# Tuning an antibody Fv against a Bacillus JAB domain

The target was a JAB domain-containing protein from Bacillus, possibly represented by just one of its domains, and the binder was an antibody Fv. All structures and binding effects below were computed, and none has been tested by experiment.

Target sequence: MKNIICNTRSEKILKINNIALEKINHHLQIKEIDNEAGGVIVGRELISSGNFVIDDISTPLKRDIRKSHFFNKYLPDHQKFIQQKWTESQGTCSYLGEWHTHPEDKPTPSSLDICSWKNVLKRTVCDEVSLFFIIAGNKEIRIWEGFVHDLTIEQIY

Starting design: VH: DVKLVESGGGLVKPGGSLKLSCAASGFSFRLSYMSWVRQTPEKRLEWVAIIGKKGRTKYYSDSVKGRFTISRDNAKNTLYLQMSSLKSEDTAMYYCTRLLPGIYGDAYFDYWGQGTSVTVSS VL: DIQMTQSPASLSASVGETVTITCRASGNIDDGLAWYQQKQGKSPQLLVYNADNLEDGVPSRFSGSGSGTQYSLKINSLQPEDFGSYYCQHAYKVPITFGGGTKLEIK

In silico complex, binder last:
Amino acid sequence: MKNIICNTRSEKILKINNIALEKINHHLQIKEIDNEAGGVIVGRELISSGNFVIDDISTPLKRDIRKSHFFNKYLPDHQKFIQQKWTESQGTCSYLGEWHTHPEDKPTPSSLDICSWKNVLKRTVCDEVSLFFIIAGNKEIRIWEGFVHDLTIEQIY
Amino acid sequence: DVKLVESGGGLVKPGGSLKLSCAASGFSFRLSYMSWVRQTPEKRLEWVAIIGKKGRTKYYSDSVKGRFTISRDNAKNTLYLQMSSLKSEDTAMYYCTRLLPGIYGDAYFDYWGQGTSVTVSS
Amino acid sequence: DIQMTQSPASLSASVGETVTITCRASGNIDDGLAWYQQKQGKSPQLLVYNADNLEDGVPSRFSGSGSGTQYSLKINSLQPEDFGSYYCQHAYKVPITFGGGTKLEIK
Repeated sequence: MKNIICNTRSEKILKINNIALEKINHHLQIKEIDNEAGGVIVGRELISSGNFVIDDISTPLKRDIRKSHFFNKYLPDHQKFIQQKWTESQGTCSYLGEWHTHPEDKPTPSSLDICSWKNVLKRTVCDEVSLFFIIAGNKEIRIWEGFVHDLTIEQIY
Repeated sequence: DVKLVESGGGLVKPGGSLKLSCAASGFSFRLSYMSWVRQTPEKRLEWVAIIGKKGRTKYYSDSVKGRFTISRDNAKNTLYLQMSSLKSEDTAMYYCTRLLPGIYGDAYFDYWGQGTSVTVSS
Repeated sequence: DIQMTQSPASLSASVGETVTITCRASGNIDDGLAWYQQKQGKSPQLLVYNADNLEDGVPSRFSGSGSGTQYSLKINSLQPEDFGSYYCQHAYKVPITFGGGTKLEIK
């Protein structure tokens, strides 16, 4: 699995490290009866360039609720993941968004997905200009970028 | 060790102004979200303001919005609270606090200074 | 805005007892809850975040629980150093609000 590099809405670079892509690929919904997977995205906005790096993701944990069309993370367990990555990076790596899977080859967000993403943008206290949302289908990974200041969301990959 | 030291409190008349400072050490200040929380004489805790790592994003409680300004100087590792149009209701112990990093930037205050006292009285 | 209702306002207990303090949110806060301890003359200290995550260095006799709108802090085998005031706080969204506090006194 090779790295993903694409342009952001502000003509900056988003890079997804191979560790995150390998984790996503391990949890794809190969069969439609497979449970949906998801988690949080951690990474950095680089101060000098304004580029973003997705360093890692959390994956489904024991207390998460998973069904074939539904993934609801148990926040305290994913919070521990955030704390670990923040500590290991000496404070540079933090929450950058969320990911989940769809069983179709070319994933399209549902109205529920869009509503959830806008809710995340509204509630998030952050200094980053963008959050990122990933849906992984069986053949494609697609990425959306949300601006925190105006709550607009556009596909960037 | 994480250390937060507030200063600049005092006695001020209603309508007056005061600027609080918080000197930070023992952690990467420029990578941390910071906040002010106050404790009233009745011992109620009230959140005042949050500022993001770069000082660009700022959040205020409704009781202080338009009157208080949170700011930071990352080169000096210092957090500030400029208070204007002070009211008797602003009488409190003012604590400088650091946010625990988390999902959605949830505001958990993991370190608190010893506080600086502000009294607004005729 | 989400209001936090904390009970009891005051509590007396003997060393060695188990006590429980409760906190209710006026709306769902999705486990975005913290507990703070404030000893007489000191600033608050974080005990619990995300409802059940214990801050480093906090004794294991403290535990948090709950979900949705209803949360609790439990102190097993109360020690003399545990008396003081306890506050809950939601972190779900701005504006941030605290409960009214619980004063724990040793009987």

Binder residues carry the prefix H: (heavy chain) or L: (light chain), and unprefixed residues belong to the target. Numbering is sequential along each chain.

In the starting model, CDR-H3 lay at the centre of the interface. H:Ile103 nestled among Val40, Leu75, His78, Gln79, Ile82 and Tyr95. H:Tyr104 lay against Leu75, Tyr95, Val120 and Arg123, hydrogen-bonded to Glu98 and paired its backbone with that of Val125, while H:Asp106 formed a salt bridge with Arg123. On one flank, CDR-H1 and CDR-H2 met the loop from Val125 to Glu128. On the other, CDR-L2 covered the helix beginning around Pro76.

Each candidate was made from the best design so far, the incumbent, and compared with it.

## 1. H:T57D and H:G102Y

Under H:T57D and H:G102Y, the interface was predicted to become far weaker. No reliable bound arrangement emerged. H:Thr57 in CDR-H2 had hydrogen-bonded to Asp127 and the Cys126 backbone, so an aspartate there might repel Asp127. H:Gly102 in CDR-H3 had skimmed Gln79, Ile82, Gln83 and Tyr95, where a tyrosine might not fit. Either could have been responsible.

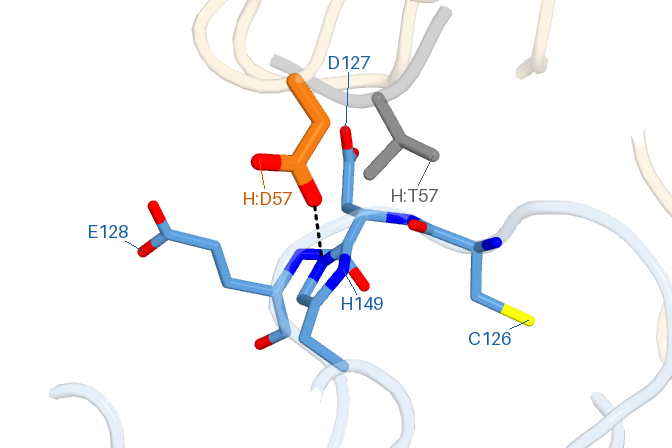
H:T57D near Cys126, Asp127 and Glu128, with the old side chain gray, the new one orange and target residues blue. Throughout, dashed lines are the polar contacts of just the one model drawn; the text goes by what most predictions agree on, which may be fewer bonds.

## 2. H:T57Y and H:Y59L

Predicted affinity following H:T57Y and H:Y59L fell far below the incumbent's. Again the model could not place the binder with confidence. Both positions lay in CDR-H2: a bulky ring replaced the small hydrogen-bonding threonine, and leucine replaced the ring resting on Val125. Together they may have spoiled the fit to this loop.

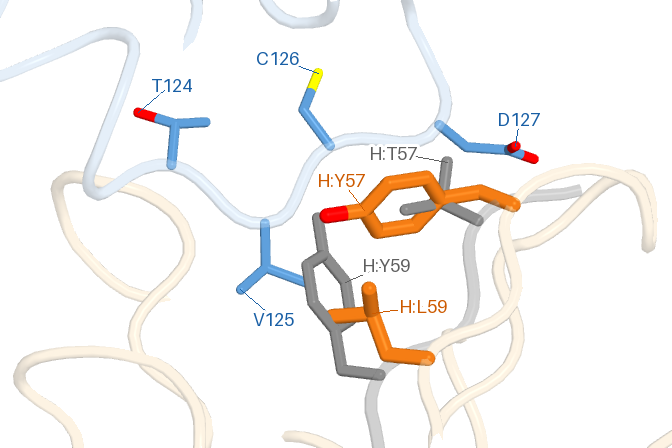
H:T57Y and H:Y59L beside Val125, Cys126 and Asp127.

## 3. H:S32H and L:V94L

In terms of modelled binding, H:S32H and L:V94L made the binder superior to the incumbent. H:Ser32 in CDR-H1 had lacked a steady partner, whereas histidine reached Trp86. In CDR-L3, L:Val94 had only grazed Val125, and the longer leucine settled against it. Each mutation plausibly helped by covering nonpolar surface, and both were carried forward.

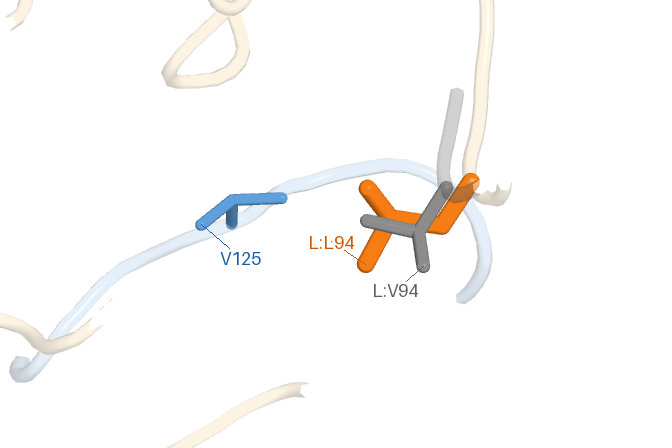
L:V94L next to Val125.

## 4. H:K53Y and H:Y59F

With H:K53Y and H:Y59F, the computed interface became weaker. In CDR-H2, H:Tyr53 kept the lysine's backbone hydrogen bond to Asp127, lay against Asp127 and Glu128, and hydrogen-bonded to the latter. H:Phe59 still covered Val125, and new backbone bonds appeared nearby. These contacts did not explain the decline, although removing a positive charge beside acidic residues may have contributed.

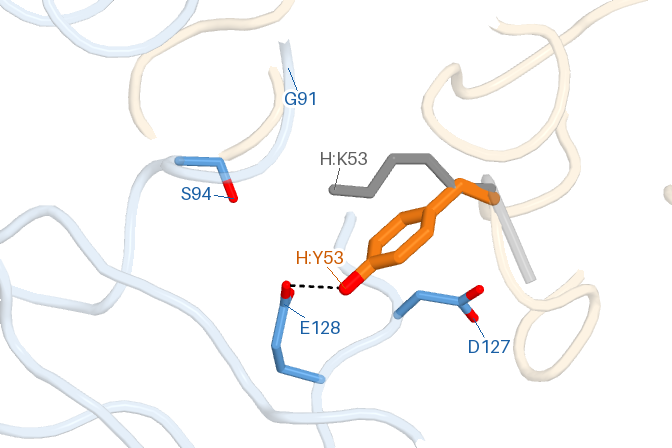
H:K53Y near Asp127 and Glu128.

## 5. H:L31M and H:Y104W

Expected affinity was roughly maintained after H:L31M and H:Y104W. Methionine in CDR-H1 met Gly91 as leucine had. H:Trp104 retained Tyr95, Val120 and Arg123 but gave up Leu75 and the hydrogen bonds to Glu98 and Val125, bonding instead to Gln79 through its backbone. Neighbouring residues gained contact with Gln83 and lost some with Cys126 and Asp127. The exchanges apparently balanced, and the incumbent stayed.

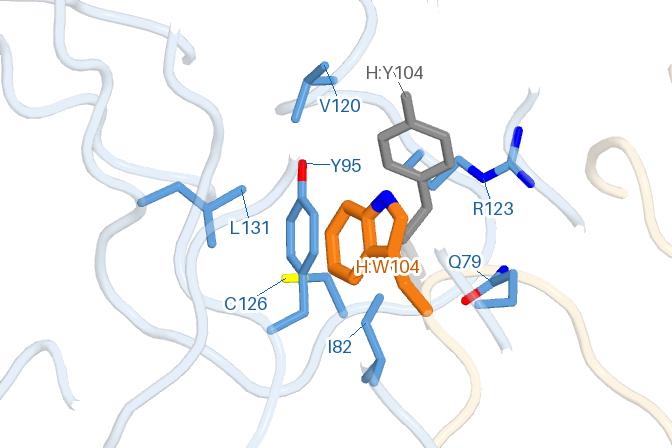
H:Y104W among Gln79, Tyr95, Val120 and Arg123.

## 6. H:G52L and H:G102A

H:G52L and H:G102A made the binder far superior in predicted binding. H:Gly52 in CDR-H2 had scarcely reached Asp127, but leucine lay along Val125, Cys126 and Asp127. H:Ala102, like glycine, only brushed Gln79, Ile82 and Tyr95. Elsewhere, H:Tyr33 moved its hydrogen bond from the Asp127 backbone to that of Val125, and L:Asp30 gained a salt bridge to Arg123 while H:Lys54 lost one to Glu45.

Filling the space beside the loop was the most visible explanation, but alanine may also have stiffened CDR-H3. Both mutations passed to the new incumbent.

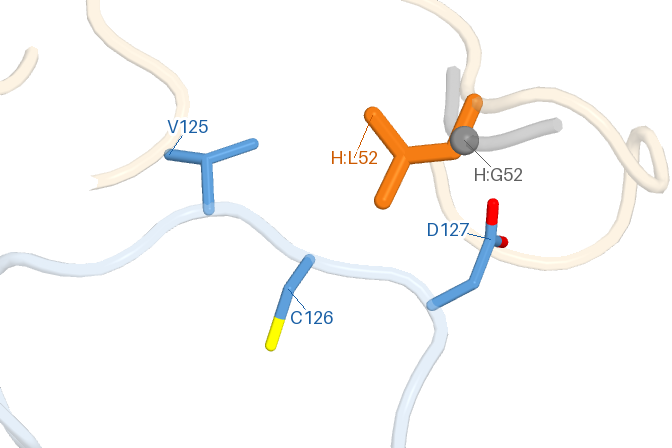
H:G52L alongside Val125, Cys126 and Asp127.

## 7. H:Y104R and L:Y92S

Under H:Y104R and L:Y92S, the modelled interface became neither stronger nor weaker. H:Arg104 lost Leu75 but still lay against Tyr95, Val120 and Arg123 and paired with the Val125 backbone. It formed a salt bridge with Glu98, a benefit perhaps offset by the nearby positive charges of Lys73 and Arg123. In CDR-L3, L:Ser92 kept the backbone bond to Arg123 without the ring's packing. Neither mutation was adopted.

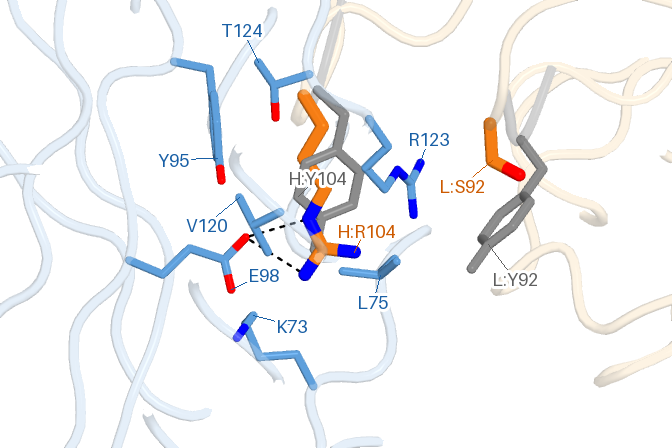
H:Y104R and L:Y92S with Lys73, Tyr95, Glu98 and Arg123.

## 8. L:Y49F and L:Y92D

Computed affinity decreased following L:Y49F and L:Y92D. At framework position L:49, phenylalanine still touched Gln79 and Gln83 but lacked the hydroxyl that had bonded to Gln83. Despite its complementary charge, L:Asp92 formed no salt bridge with Arg123, and both the packing and the backbone bond were lost. Since the previous candidate had shed that packing at no net cost, the missing hydrogen bonds seemed the likelier cause.

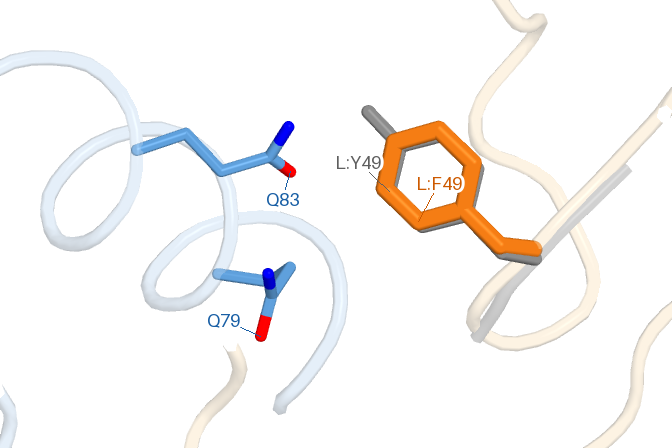
L:Y49F beside Gln79 and Gln83.

## 9. H:I103R and L:A91G

For binding the target, H:I103R and L:A91G were predicted to leave the binder far inferior. Of the isoleucine's partners, H:Arg103 retained only Leu75, and the backbone bond to Gln79 disappeared. A long, charged side chain probably suited this largely nonpolar pocket poorly. In CDR-L3, L:Gly91 lost alanine's faint contact with Arg123, and neighbouring L:Tyr92 lost its hydrogen bond, so the damage may have been shared.

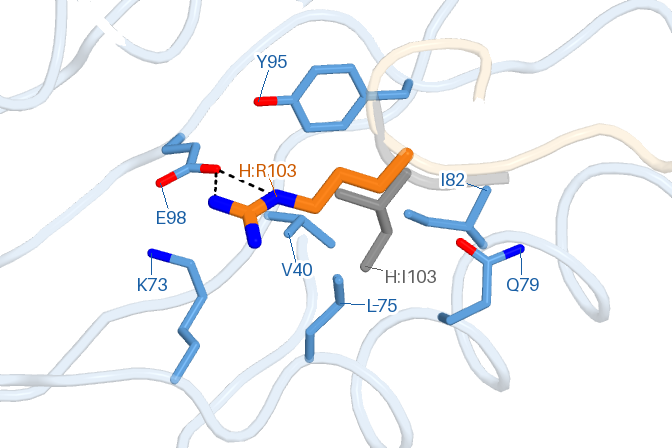
H:I103R with Leu75, Gln79, Ile82 and Tyr95.

## 10. H:Y104R and L:N53M

Under H:Y104R and L:N53M, the predicted interface became far weaker. H:Arg104 again bridged to Glu98 close to Lys73 and Arg123, but its backbone now bonded to Thr124 rather than Val125. In CDR-L2, L:Met53 stayed against Pro76 and Lys80 but lost asparagine's hydrogen bond to the Pro76 backbone. Because H:Y104R had been tolerated in candidate 7, suspicion fell on L:N53M or the combination.

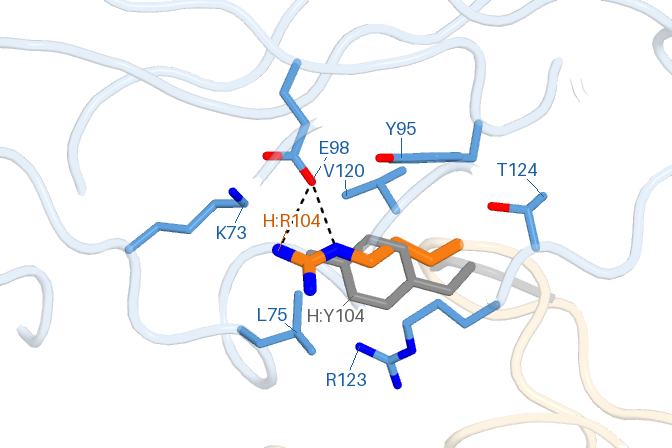
H:Y104R among Lys73, Glu98, Arg123 and Thr124.

## 11. H:L31Y and H:I103T

Relative to the incumbent, expected affinity dropped sharply after H:L31Y and H:I103T. No dependable complex was obtained. H:Leu31 had made only glancing contact with Trp86, Gln90 and Gly91, whereas H:Ile103 had filled the central pocket. A smaller, polar threonine would probably fill that pocket less well, although crowding by the new tyrosine could not be excluded.

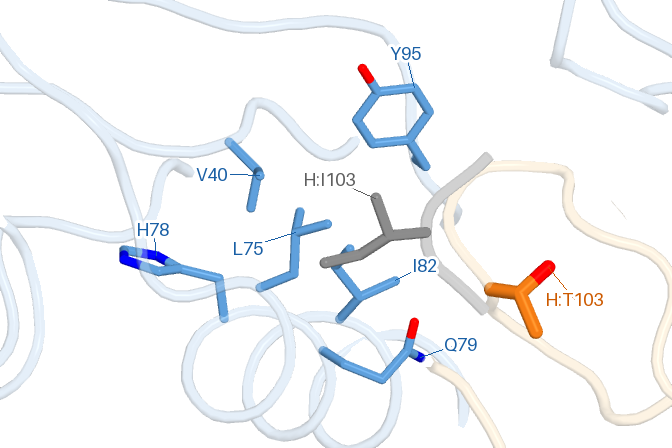
H:I103T with Leu75, His78, Gln79, Ile82 and Tyr95.

## 12. H:Y104E and L:D31I

In predicted binding, H:Y104E and L:D31I made the binder far inferior to the incumbent. The model settled on no convincing orientation. Glutamate would bring a negative charge towards Glu98, to which tyrosine and arginine could donate hydrogen bonds, and would offer less packing surface than either, or than tryptophan. The effect of replacing L:Asp31, which had rested against Pro76 from CDR-L1, could not be separated.

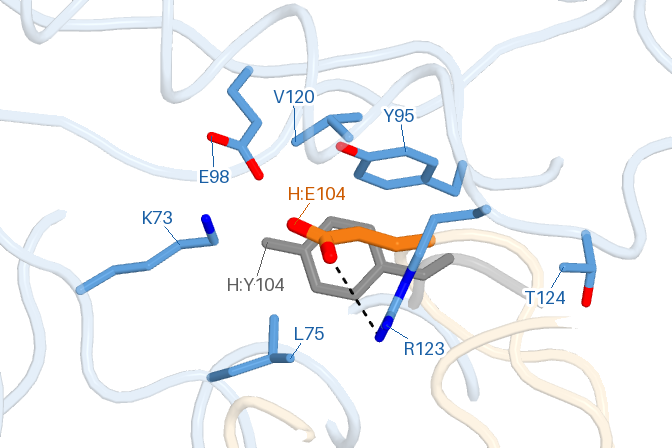
H:Y104E near Tyr95, Glu98, Val120 and Arg123.

## 13. H:Y33L and L:D31Y

With H:Y33L and L:D31Y, the interface was computed to become stronger. L:Tyr31 spread across Tyr74, Leu75 and Pro76, where aspartate had reached only Pro76. In CDR-H1, H:Leu33 lost the hydrogen bond and most of the contact with Val125. H:Ile103 and H:Tyr104 ceded Leu75, and the L:Asp30 salt bridge disappeared. The new ring's broad cover of a nonpolar patch plausibly outweighed these losses. Both mutations were retained.

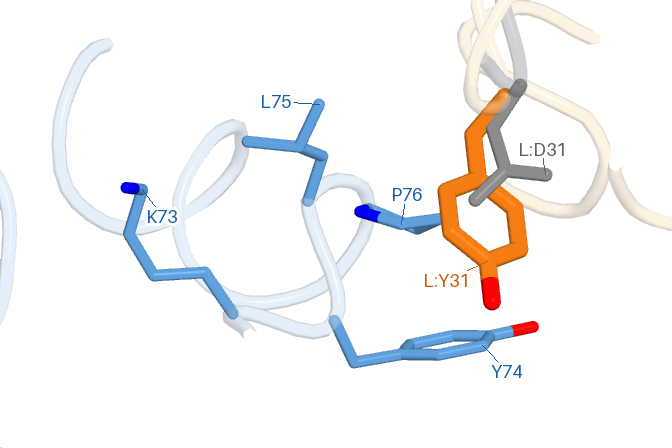
L:D31Y beside Tyr74, Leu75 and Pro76.

## 14. H:K53R and H:I103F

Modelled affinity following H:K53R and H:I103F decreased relative to the incumbent. H:Arg53 gained salt bridges with Asp127 and Glu128. H:Phe103 kept Ile82, Tyr95 and the backbone bond to Gln79 and reached Leu75, but it no longer fitted against His78 and Gln79. A flat ring may have matched the pocket less well than branched isoleucine, and the added salt bridges did not rescue the pair.

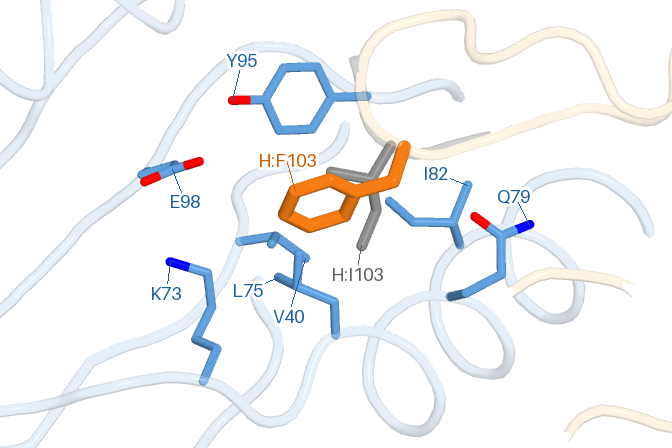
H:I103F with Leu75, Gln79, Ile82 and Tyr95.

## 15. L:N50V and L:K93E

L:N50V and L:K93E left the binder on par with the incumbent in predicted binding. In CDR-L2, valine added Leu75 to asparagine's contacts with Pro76 and Gln79. In CDR-L3, L:Lys93 had been at the fringe of Arg123, but glutamate found no steady partner, and L:Leu94 slipped away from Val125. Gain and loss may have cancelled, and the incumbent remained.

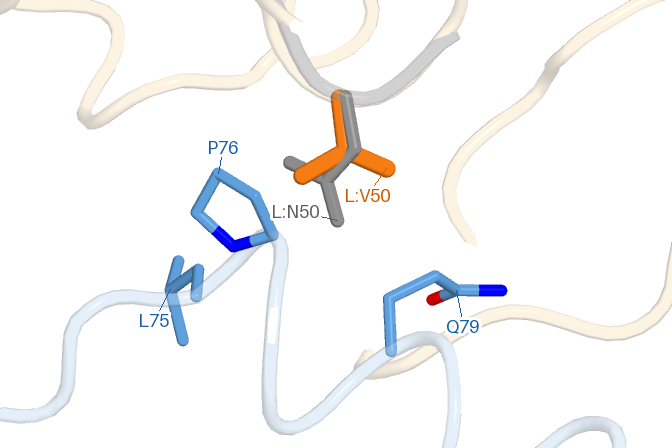
L:N50V near Leu75, Pro76 and Gln79.

## The resulting design

The best design was candidate 13, carrying H:S32H, H:Y33L, H:G52L, H:G102A, L:D31Y and L:V94L. Its interface was modelled with confidence, and its predicted binding was far better than the starting design's.

Final sequence: VH: DVKLVESGGGLVKPGGSLKLSCAASGFSFRLHLMSWVRQTPEKRLEWVAIILKKGRTKYYSDSVKGRFTISRDNAKNTLYLQMSSLKSEDTAMYYCTRLLPAIYGDAYFDYWGQGTSVTVSS VL: DIQMTQSPASLSASVGETVTITCRASGNIDYGLAWYQQKQGKSPQLLVYNADNLEDGVPSRFSGSGSGTQYSLKINSLQPEDFGSYYCQHAYKLPITFGGGTKLEIK

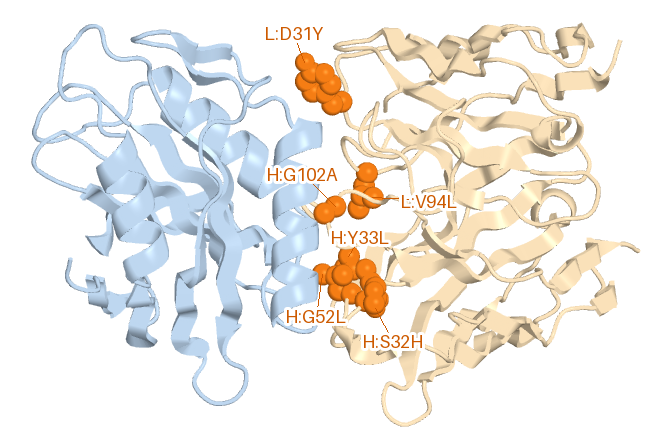
The final complex, with the target pale blue, the binder pale orange and side chains that differ from the start as orange spheres.

## What the target wanted

Because mutations came in pairs, preferences at single positions remained inferences. At the centre, the predictions favoured branched, nonpolar isoleucine at H:103, against His78, Gln79, Ile82 and Tyr95, with a small residue at H:102. H:104 appeared to need a large side chain spanning Tyr95, Val120 and Arg123. Tyrosine served well, and tryptophan and arginine could be tolerated.

Around this core, the predictions favoured fuller cover of nonpolar surface: leucines at H:52 and L:94 on Val125, histidine at H:32 on Trp86, and tyrosine at L:31 on Tyr74 to Pro76. They also favoured keeping the hydrogen bonds from L:Tyr49 to Gln83, L:Asn53 to Pro76 and the L:92 backbone to Arg123. Salt bridges from H:Asp106 to Arg123 and L:Asp52 to Arg63 were present at both start and finish but were never probed.

The models argued against arginine, threonine or phenylalanine at H:103, glutamate at H:104, tyrosine at H:102, and aspartate or tyrosine at H:57. Added charge pairs did not reliably improve predicted binding, whereas every improving candidate extended its packing over nonpolar surface while keeping H:Ile103 and H:Tyr104.